The target is a chromosomal replication initiator DnaA C-terminal domain-containing protein from Chryseobacterium.

Target sequence: MSDKSSVLKKVKKIVSTEVGITGAELVSQCRKQEFVYARMIFTCICNKRFGITQKEIAEYLKLKQPMISLYLSNTVKDLQHNERFRRKYNACYDRLNKLEEFHDKIEARNRILSK

Starting nanobody sequence: QVQLVESGGGLVQAGGSLRLSCAVSGRTRSIQFLGWFRQAPGKEREFVAGINVFAGTTYVADSAKGRFTISRDNAKNSVYLQMDSLKPEDTALYYCAASTRFPYTDDEIVKAKYYWGQGTQVTVSS

Predicted starting complex, target first:
Amino acid sequence: MSDKSSVLKKVKKIVSTEVGITGAELVSQCRKQEFVYARMIFTCICNKRFGITQKEIAEYLKLKQPMISLYLSNTVKDLQHNERFRRKYNACYDRLNKLEEFHDKIEARNRILSK
Amino acid sequence: QVQLVESGGGLVQAGGSLRLSCAVSGRTRSIQFLGWFRQAPGKEREFVAGINVFAGTTYVADSAKGRFTISRDNAKNSVYLQMDSLKPEDTALYYCAASTRFPYTDDEIVKAKYYWGQGTQVTVSS
Repeated sequence: MSDKSSVLKKVKKIVSTEVGITGAELVSQCRKQEFVYARMIFTCICNKRFGITQKEIAEYLKLKQPMISLYLSNTVKDLQHNERFRRKYNACYDRLNKLEEFHDKIEARNRILSK
Repeated sequence: QVQLVESGGGLVQAGGSLRLSCAVSGRTRSIQFLGWFRQAPGKEREFVAGINVFAGTTYVADSAKGRFTISRDNAKNSVYLQMDSLKPEDTALYYCAASTRFPYTDDEIVKAKYYWGQGTQVTVSS
């Protein structure tokens, strides 16, 4: 388990890659739709999967906390009604799962090779 | 990987109640959907109830609506199936299931890939 800063950086990299934008664009104030969608997916994963608080996410994105709450509620709606958004969200989840599986295998191998 | 261990099954008279529990361990942060399926002898496994981990939305099969309630304990990584007004046709091996995908339709729930528990037997006598 890494610290919160490490998680935020990892999720930013994964989400920006899957959405097809830069990490800088993800954390920017630009309201272009794909940037907003990336911030929504980033927010949901950081909050729901990793337990990073809405306040901490707001500080990282330089947004006010009510915007983070709005991102979470809109993410639920888009996961239900927007197939393109849902596919990108699931792709981000799949990549995270693969990274964690890889790390688990490395950890298990290192445990066997050490005392 | 994800491991699932069911408990709470048993023998109960028709009209009675049981509460099934499923303890979830391993890579639990990857899970987006938890649910219960059942399989009676000679029948195909069928969906009973499920819960979306993120949204908290619950899904209950028509055969169980009004009688079964699914709930989740985030702190214990557990999911529960409260079964009330049990009928002999509820007799089956009940399986806990977990998916890493976010389903939103009945078809997606049925077609998802699941990690499975070993099952717990529920027998309802008349």

Residues are numbered sequentially along each chain, without an antibody numbering scheme. The site is almost entirely helical. On the target it includes a patch around Lys48 and Arg49, a stretch from Val76 to Tyr93 that mixes hydrophobic and polar side chains, and the acidic Asp94, Glu100, Glu101 and Asp104. All structures and binding outcomes described here are computed, not measured.

Each mutant is compared with the template, the best design up to that point, which is initially the starting nanobody. Substitutions are always in the binder.

## Mutant 1: Ser30Asn, Phe54Gly

Ser30Asn in CDR1 and Phe54Gly in CDR2 are together predicted to destabilize the complex. In the template, Ser30 only grazes the target's Arg49, Tyr93 and Asn97, whereas Phe54 rests against its Cys44, Lys48, Thr75, Val76 and Leu79. The mutant has no reliably modelled binding position. Glycine leaves no side chain to cover that largely nonpolar patch, a plausible cause, although Asn30 may contribute. The template is unchanged.

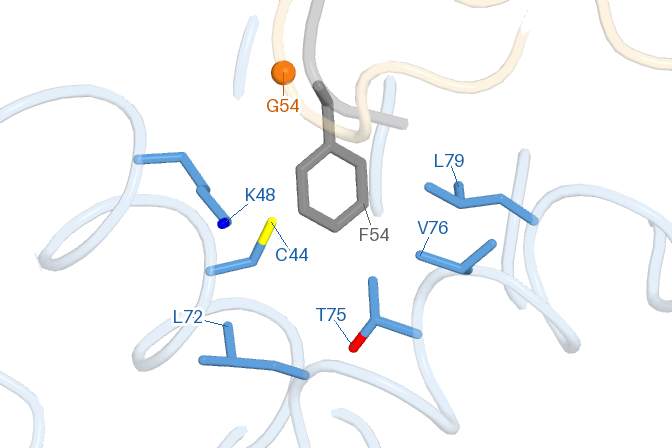
Phe54Gly near the target's Cys44, Lys48, Val76 and Leu79, with the old side chain in gray, the new residue in orange and target residues in blue. Only one of the repeated predictions is pictured each time, with dashes for its possible hydrogen bonds; the text goes by what most predictions agree on, which may be fewer bonds.

## Mutant 2: Ser30Ile, Gln32Lys

The CDR1 pair Ser30Ile and Gln32Lys is expected to reduce affinity. Gln32 hydrogen-bonds to the target's Tyr89 and lies against both that ring and Tyr93, while Ser30 is peripheral. No dependable pose emerges for the mutant. Lysine may be a poor substitute for a neutral amide beside these rings, or the bulkier isoleucine may crowd the loop. Neither is kept.

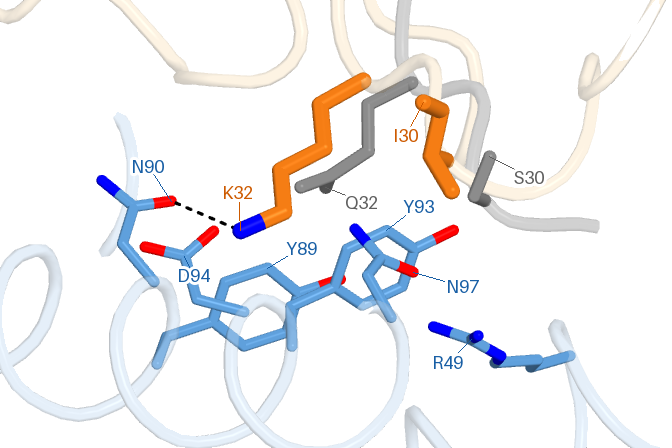
Gln32Lys and Ser30Ile with the target's Arg49, Tyr89, Tyr93 and Asn97.

## Mutant 3: Arg101Leu

Arg101Leu in CDR3 is predicted to stabilize the complex. Arginine contacts the target's Asn90 and forms a salt bridge with its Asp94; leucine gives up the charge pair but sits against both residues. Elsewhere, the binder's Thr57 and Thr100 gain hydrogen bonds to the target's Gln80 and Asn97, respectively, and its Phe102 reaches the target's Arg86. An exposed salt bridge often contributes little because it competes with water, and the shorter leucine may let the loop settle closer. This mutant becomes the template.

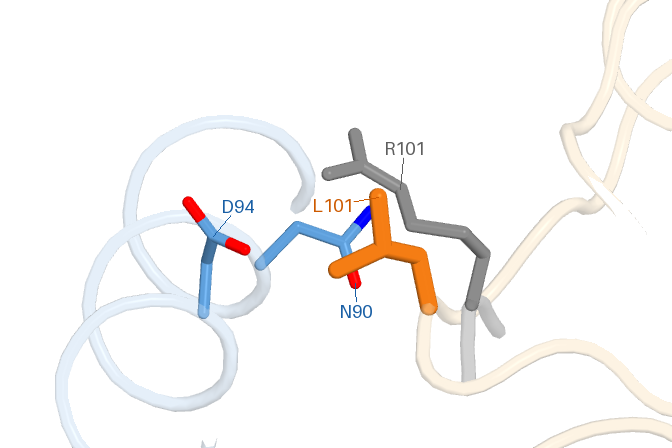
Arg101Leu beside the target's Asn90 and Asp94.

## Mutant 4: Ile31Val, Asn52Gln, Tyr104Phe

With Ile31Val in CDR1, Asn52Gln in CDR2 and Tyr104Phe in CDR3, the nanobody is expected to be a stronger binder. Position 31 has no lasting target contact before or after, and the longer Gln52 just reaches the target's Gln80. Phe104 lies against the target's Gln80 and Arg86 as the tyrosine does, so this contact needs no hydroxyl. These small differences do not show which substitution is responsible. All three are carried forward.

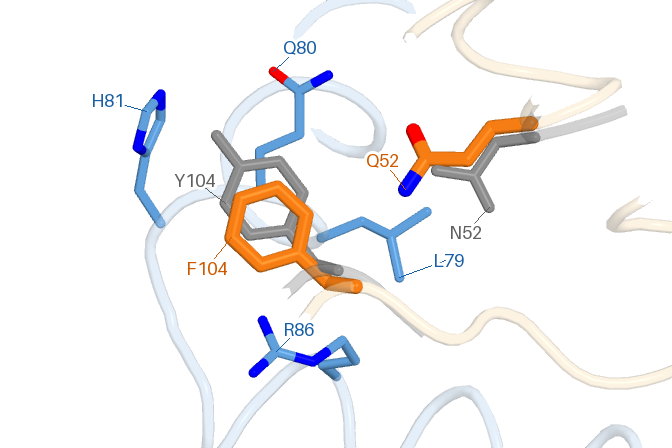
Tyr104Phe and Asn52Gln with the target's Leu79, Gln80, His81 and Arg86.

## Mutant 5: Ser99Asn, Asp106Glu

Ser99Asn and Asp106Glu, both in CDR3, are expected to help. Neither position holds a steady contact with the target in either form. However, the binder's Glu108 no longer sits close to the target's Glu83, so a shift in the loop may relieve repulsion between these negative charges. Both substitutions enter the template.

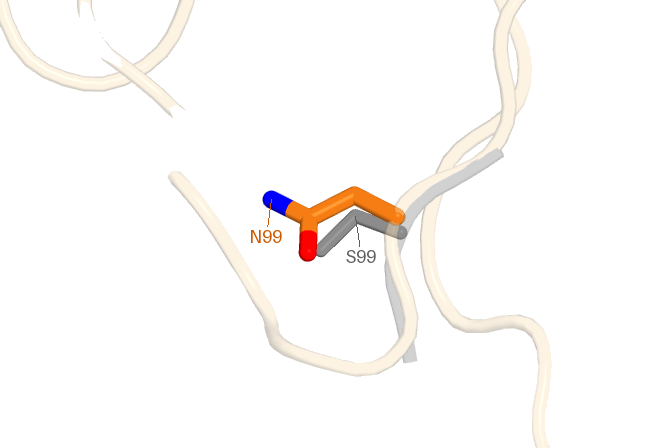
Ser99Asn, with no target residue near enough to be drawn.

## Mutant 6: Phe54Trp, Glu108Asn

Combining Phe54Trp in CDR2 with Glu108Asn in CDR3 is predicted to destabilize the complex severely. Phe54 in this template touches the target's Leu72 as well as Cys44, Lys48, Thr75, Val76 and Leu79, while Glu108 only brushes its Arg86. The mutant cannot be placed on the target with confidence. Tryptophan may be too large for the patch, which with mutant 1 suggests a preference for a mid-sized ring, although neither mutant changes position 54 alone. The template stands.

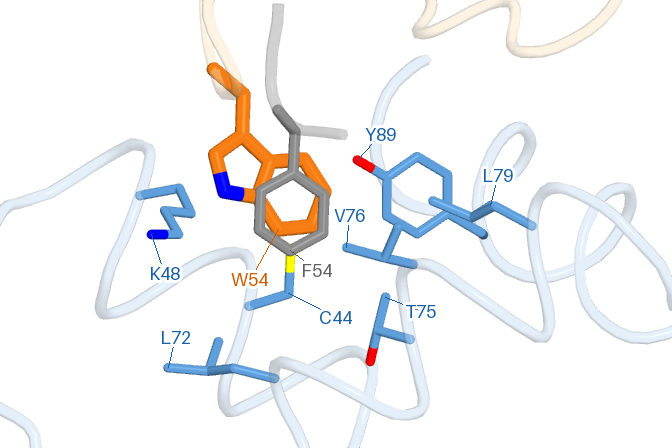
Phe54Trp among the target's Cys44, Lys48, Leu72, Thr75, Val76 and Leu79.

## Mutant 7: Arg27Gly, Leu101Ile

Arg27Gly in CDR1 with Leu101Ile in CDR3 is expected to give a much weaker binder. In the template, Arg27 forms salt bridges with the target's Glu100 and Asp104, and Leu101 nestles against its Asn90, Tyr93 and Asp94. The mutant's binding position is uncertain. Glycine removes the charge that complements the acidic patch, and isoleucine branches closer to the backbone than leucine, so either could be at fault. Both are discarded.

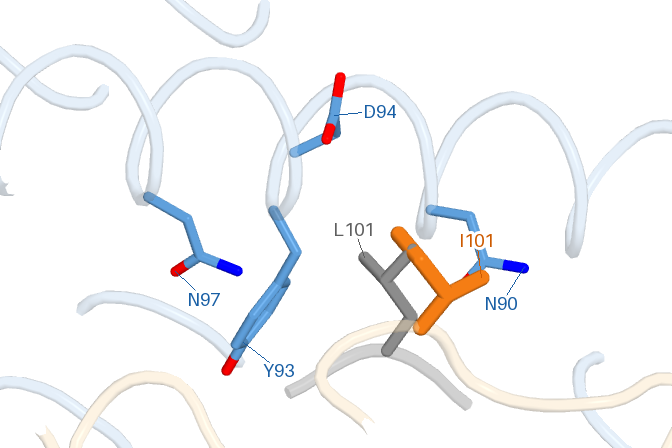
Leu101Ile with the target's Asn90, Tyr93, Asp94 and Asn97.

## Mutant 8: Leu101Ser, Phe104Tyr

The CDR3 substitutions Leu101Ser and Phe104Tyr are expected to reduce affinity sharply. Ser101 hydrogen-bonds to the target's Asp94 but loses leucine's packing against Asn90, Tyr93 and Asp94. Tyr104 keeps the ring's contacts with the target's Gln80 and Arg86 and adds a hydrogen bond to the Gln80 backbone. The binder's Phe54 also parts from the target's Leu72. The new hydrogen bonds apparently do not repay the lost packing, and the template is retained.

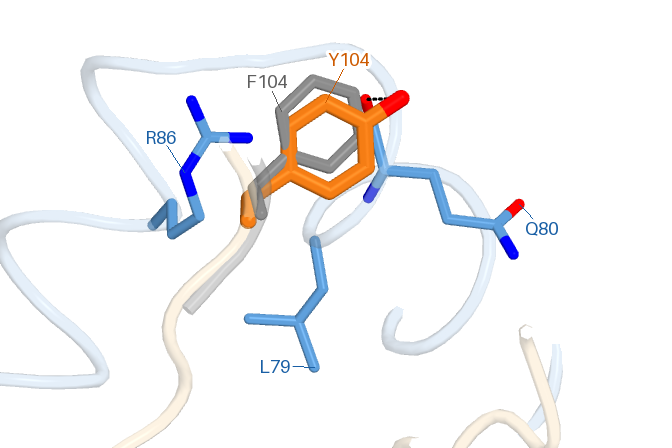
Phe104Tyr next to the target's Leu79, Gln80 and Arg86.

## Mutant 9: Phe102Lys

Phe102Lys in CDR3 is, on its own, predicted to destabilize the complex strongly. The phenylalanine ring lies against the target's Leu79, Arg86 and Tyr89, and its backbone hydrogen-bonds to the target's Asn90. With lysine there is no well-defined pose. The substitution replaces a broad hydrophobic face with a flexible chain and brings a positive charge toward Arg86, which suggests that Phe102 is an anchor. It stays in the template.

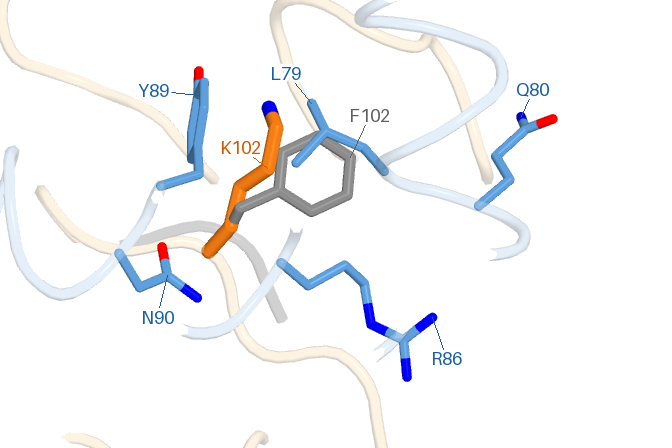
Phe102Lys amid the target's Leu79, Gln80, Arg86, Tyr89 and Asn90.

## Mutant 10: Leu101Ile, Tyr115Asn

Leu101Ile and Tyr115Asn, both in CDR3, are expected to hurt considerably. Isoleucine still meets the target's Asn90 and Asp94 but, unlike leucine, misses Tyr93. Asn115 loses the tyrosine's faint contact with the target's Glu101, and the binder's Phe104 comes away from the target's Gln80. Together with mutant 7, this suggests that shape matters at position 101 as well as hydrophobicity, though Tyr115 may also support the loop. Neither substitution is adopted.

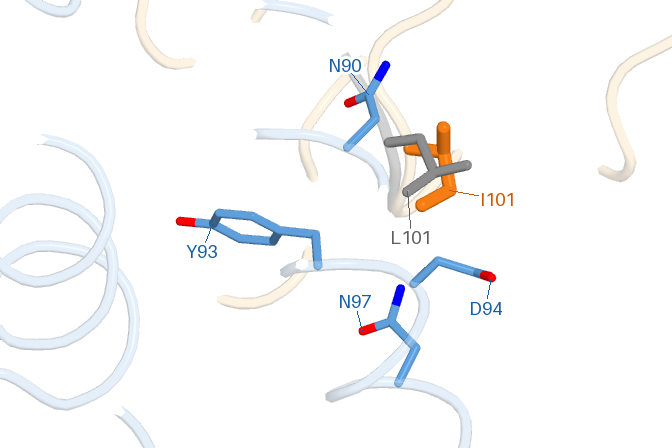
Leu101Ile facing the target's Asn90, Tyr93, Asp94 and Asn97.

## Mutant 11: Leu101Lys, Phe104Tyr

A much weaker binder is expected from Leu101Lys with Phe104Tyr in CDR3. Lys101 makes only glancing contact with the target's Asn90 and Asp94, without a salt bridge, and leaves Tyr93. Tyr104 touches the target's His81 in addition to Gln80 and Arg86.

The surrounding interface also shifts. The binder's Arg27 exchanges the target's Glu100, salt bridge included, for contact with Glu101, and the backbone hydrogen bond between the binder's Thr100 and the target's Asn97 disappears. New hydrogen bonds, from the binder's Arg29 and Gln32 to the target's Tyr93 and Asn90, appear not to compensate. As with arginine, a positive charge near Asp94 seems less useful than leucine's fit. The template is unchanged.

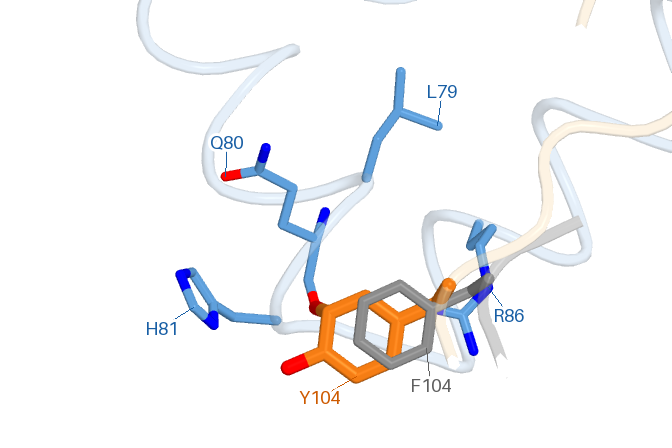
Phe104Tyr with the target's Leu79, Gln80, His81 and Arg86.

## Mutant 12: Arg27Gln

The single CDR1 substitution Arg27Gln is expected to reduce affinity greatly. Glutamine hydrogen-bonds to the target's Asp104, but arginine's salt bridges with Glu100 and Asp104 are gone, as is its packing against Glu100. This acidic patch therefore appears to need a long, positively charged partner, which also fits mutant 7. Arg27 is retained.

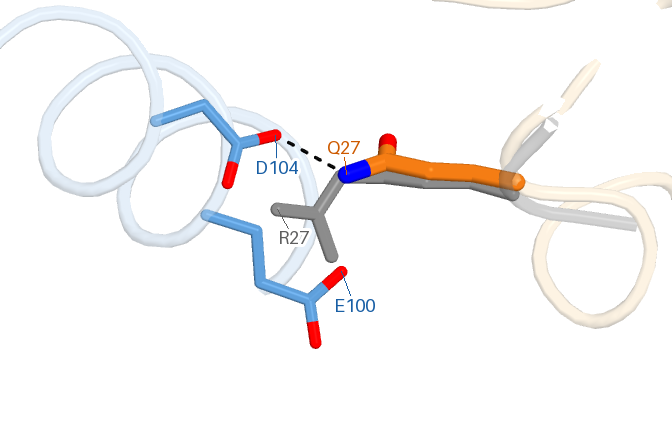
Arg27Gln opposite the target's Glu100 and Asp104.

## Mutant 13: Arg29His

Arg29His in CDR1 is predicted to destabilize the complex. Both side chains rest against the target's Arg49, so the contacts do not explain the difference. The shorter, more rigid histidine may simply fit less closely. The template keeps arginine.

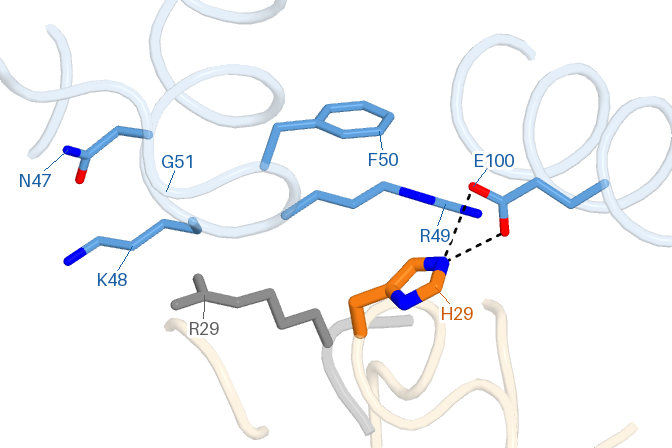
Arg29His near the target's Asn47, Lys48, Arg49 and Glu100.

## Mutant 14: Phe104Tyr, Tyr115Met

Phe104Tyr paired with Tyr115Met in CDR3 is expected to hurt. Tyr104 preserves the contacts with the target's Gln80 and Arg86 and again hydrogen-bonds to the Gln80 backbone. Met115 loses the marginal contact with the target's Glu101, and the backbone hydrogen bond linking the binder's Thr100 to the target's Asn97 is lost. The penalty is milder than in mutants 8 and 11, consistent with replacement of Leu101 adding to the cost there. Neither substitution is kept.

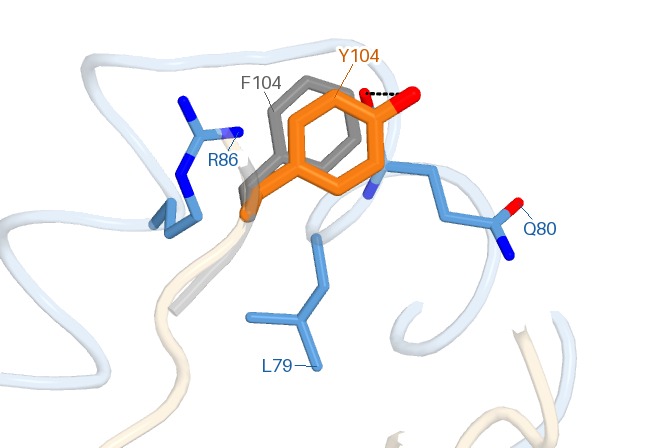
Phe104Tyr alongside the target's Leu79, Gln80 and Arg86.

## Mutant 15: Asn99Ser, Pro103Leu

Asn99Ser, a return to the starting residue, and Pro103Leu, also in CDR3, are together expected to enhance affinity. Neither position steadily touches the target before or after. The binder's Ser30 now lies against the target's Arg49 and its Phe102 reaches Gln80, while its Phe54 withdraws from the target's Leu72, Thr75 and Val76. Removing proline's backbone constraint may let CDR3 reseat, but the effect cannot be assigned to either substitution. Both are carried forward.

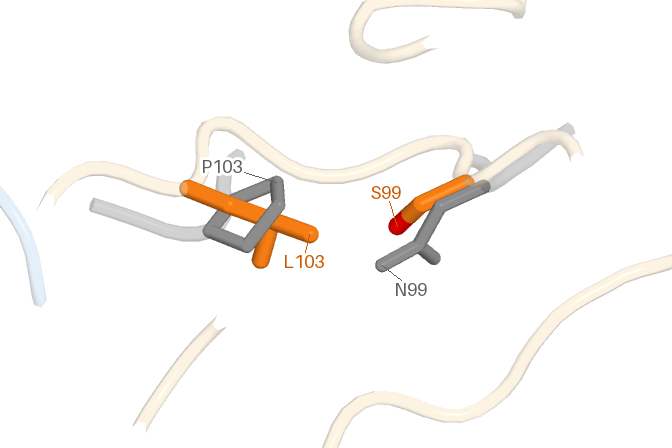
Asn99Ser and Pro103Leu, with no target residue within drawing range.

## Final design

Mutant 15 is the best design overall. It is expected to be a much stronger binder than the starting nanobody, and its interface is modelled with confidence. Its net substitutions are Ile31Val, Asn52Gln, Arg101Leu, Pro103Leu, Tyr104Phe and Asp106Glu.

Final sequence: QVQLVESGGGLVQAGGSLRLSCAVSGRTRSVQFLGWFRQAPGKEREFVAGIQVFAGTTYVADSAKGRFTISRDNAKNSVYLQMDSLKPEDTALYYCAASTLFLFTEDEIVKAKYYWGQGTQVTVSS

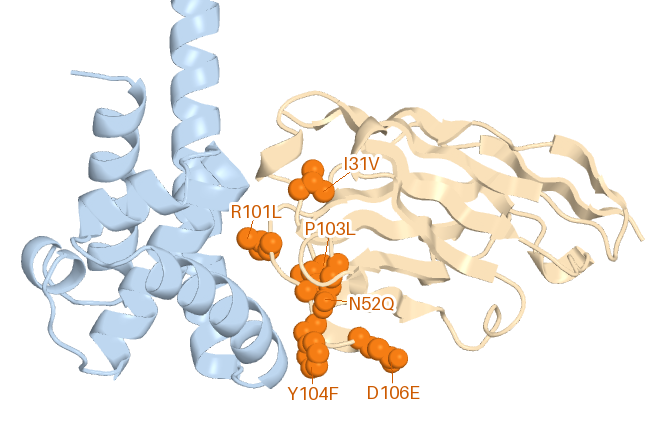
The final complex, with the target in pale blue, the binder in pale orange and side chains that differ from the start as orange spheres.

## What the target wants from a binder

The predictions favor a hydrophobic CDR3 laid against the target's helical surface. Leu101 fits the target's Asn90, Tyr93 and Asp94, and Phe102 covers its Leu79, Gln80, Arg86 and Tyr89. Phe104 adds a ring against the target's Gln80 and Arg86, though its advantage over tyrosine is never tested alone. The binder's Thr100 supplies a hydrogen bond to the target's Asn97.

In CDR1, the predictions favor Arg27 opposite the target's Glu100 and Asp104, and Arg29, which finally lies against the target's Arg49 and hydrogen-bonds to its Lys48 backbone. The binder's Gln32 offers a neutral amide to the target's Tyr89. Phenylalanine remains the best-supported choice at binder position 54, although it ends up resting only on the target's Lys48. The binder's Glu108 is a compromise, pairing with the target's Arg86 while again lying near its Glu83.

The clearest changes to avoid are removing the charge at binder position 27 and putting lysine in place of Phe102. Designs with a charged, small polar or beta-branched residue at 101 also fare worse in the predictions than their leucine-bearing counterparts, and added hydrogen bonds do not appear to make up for lost packing.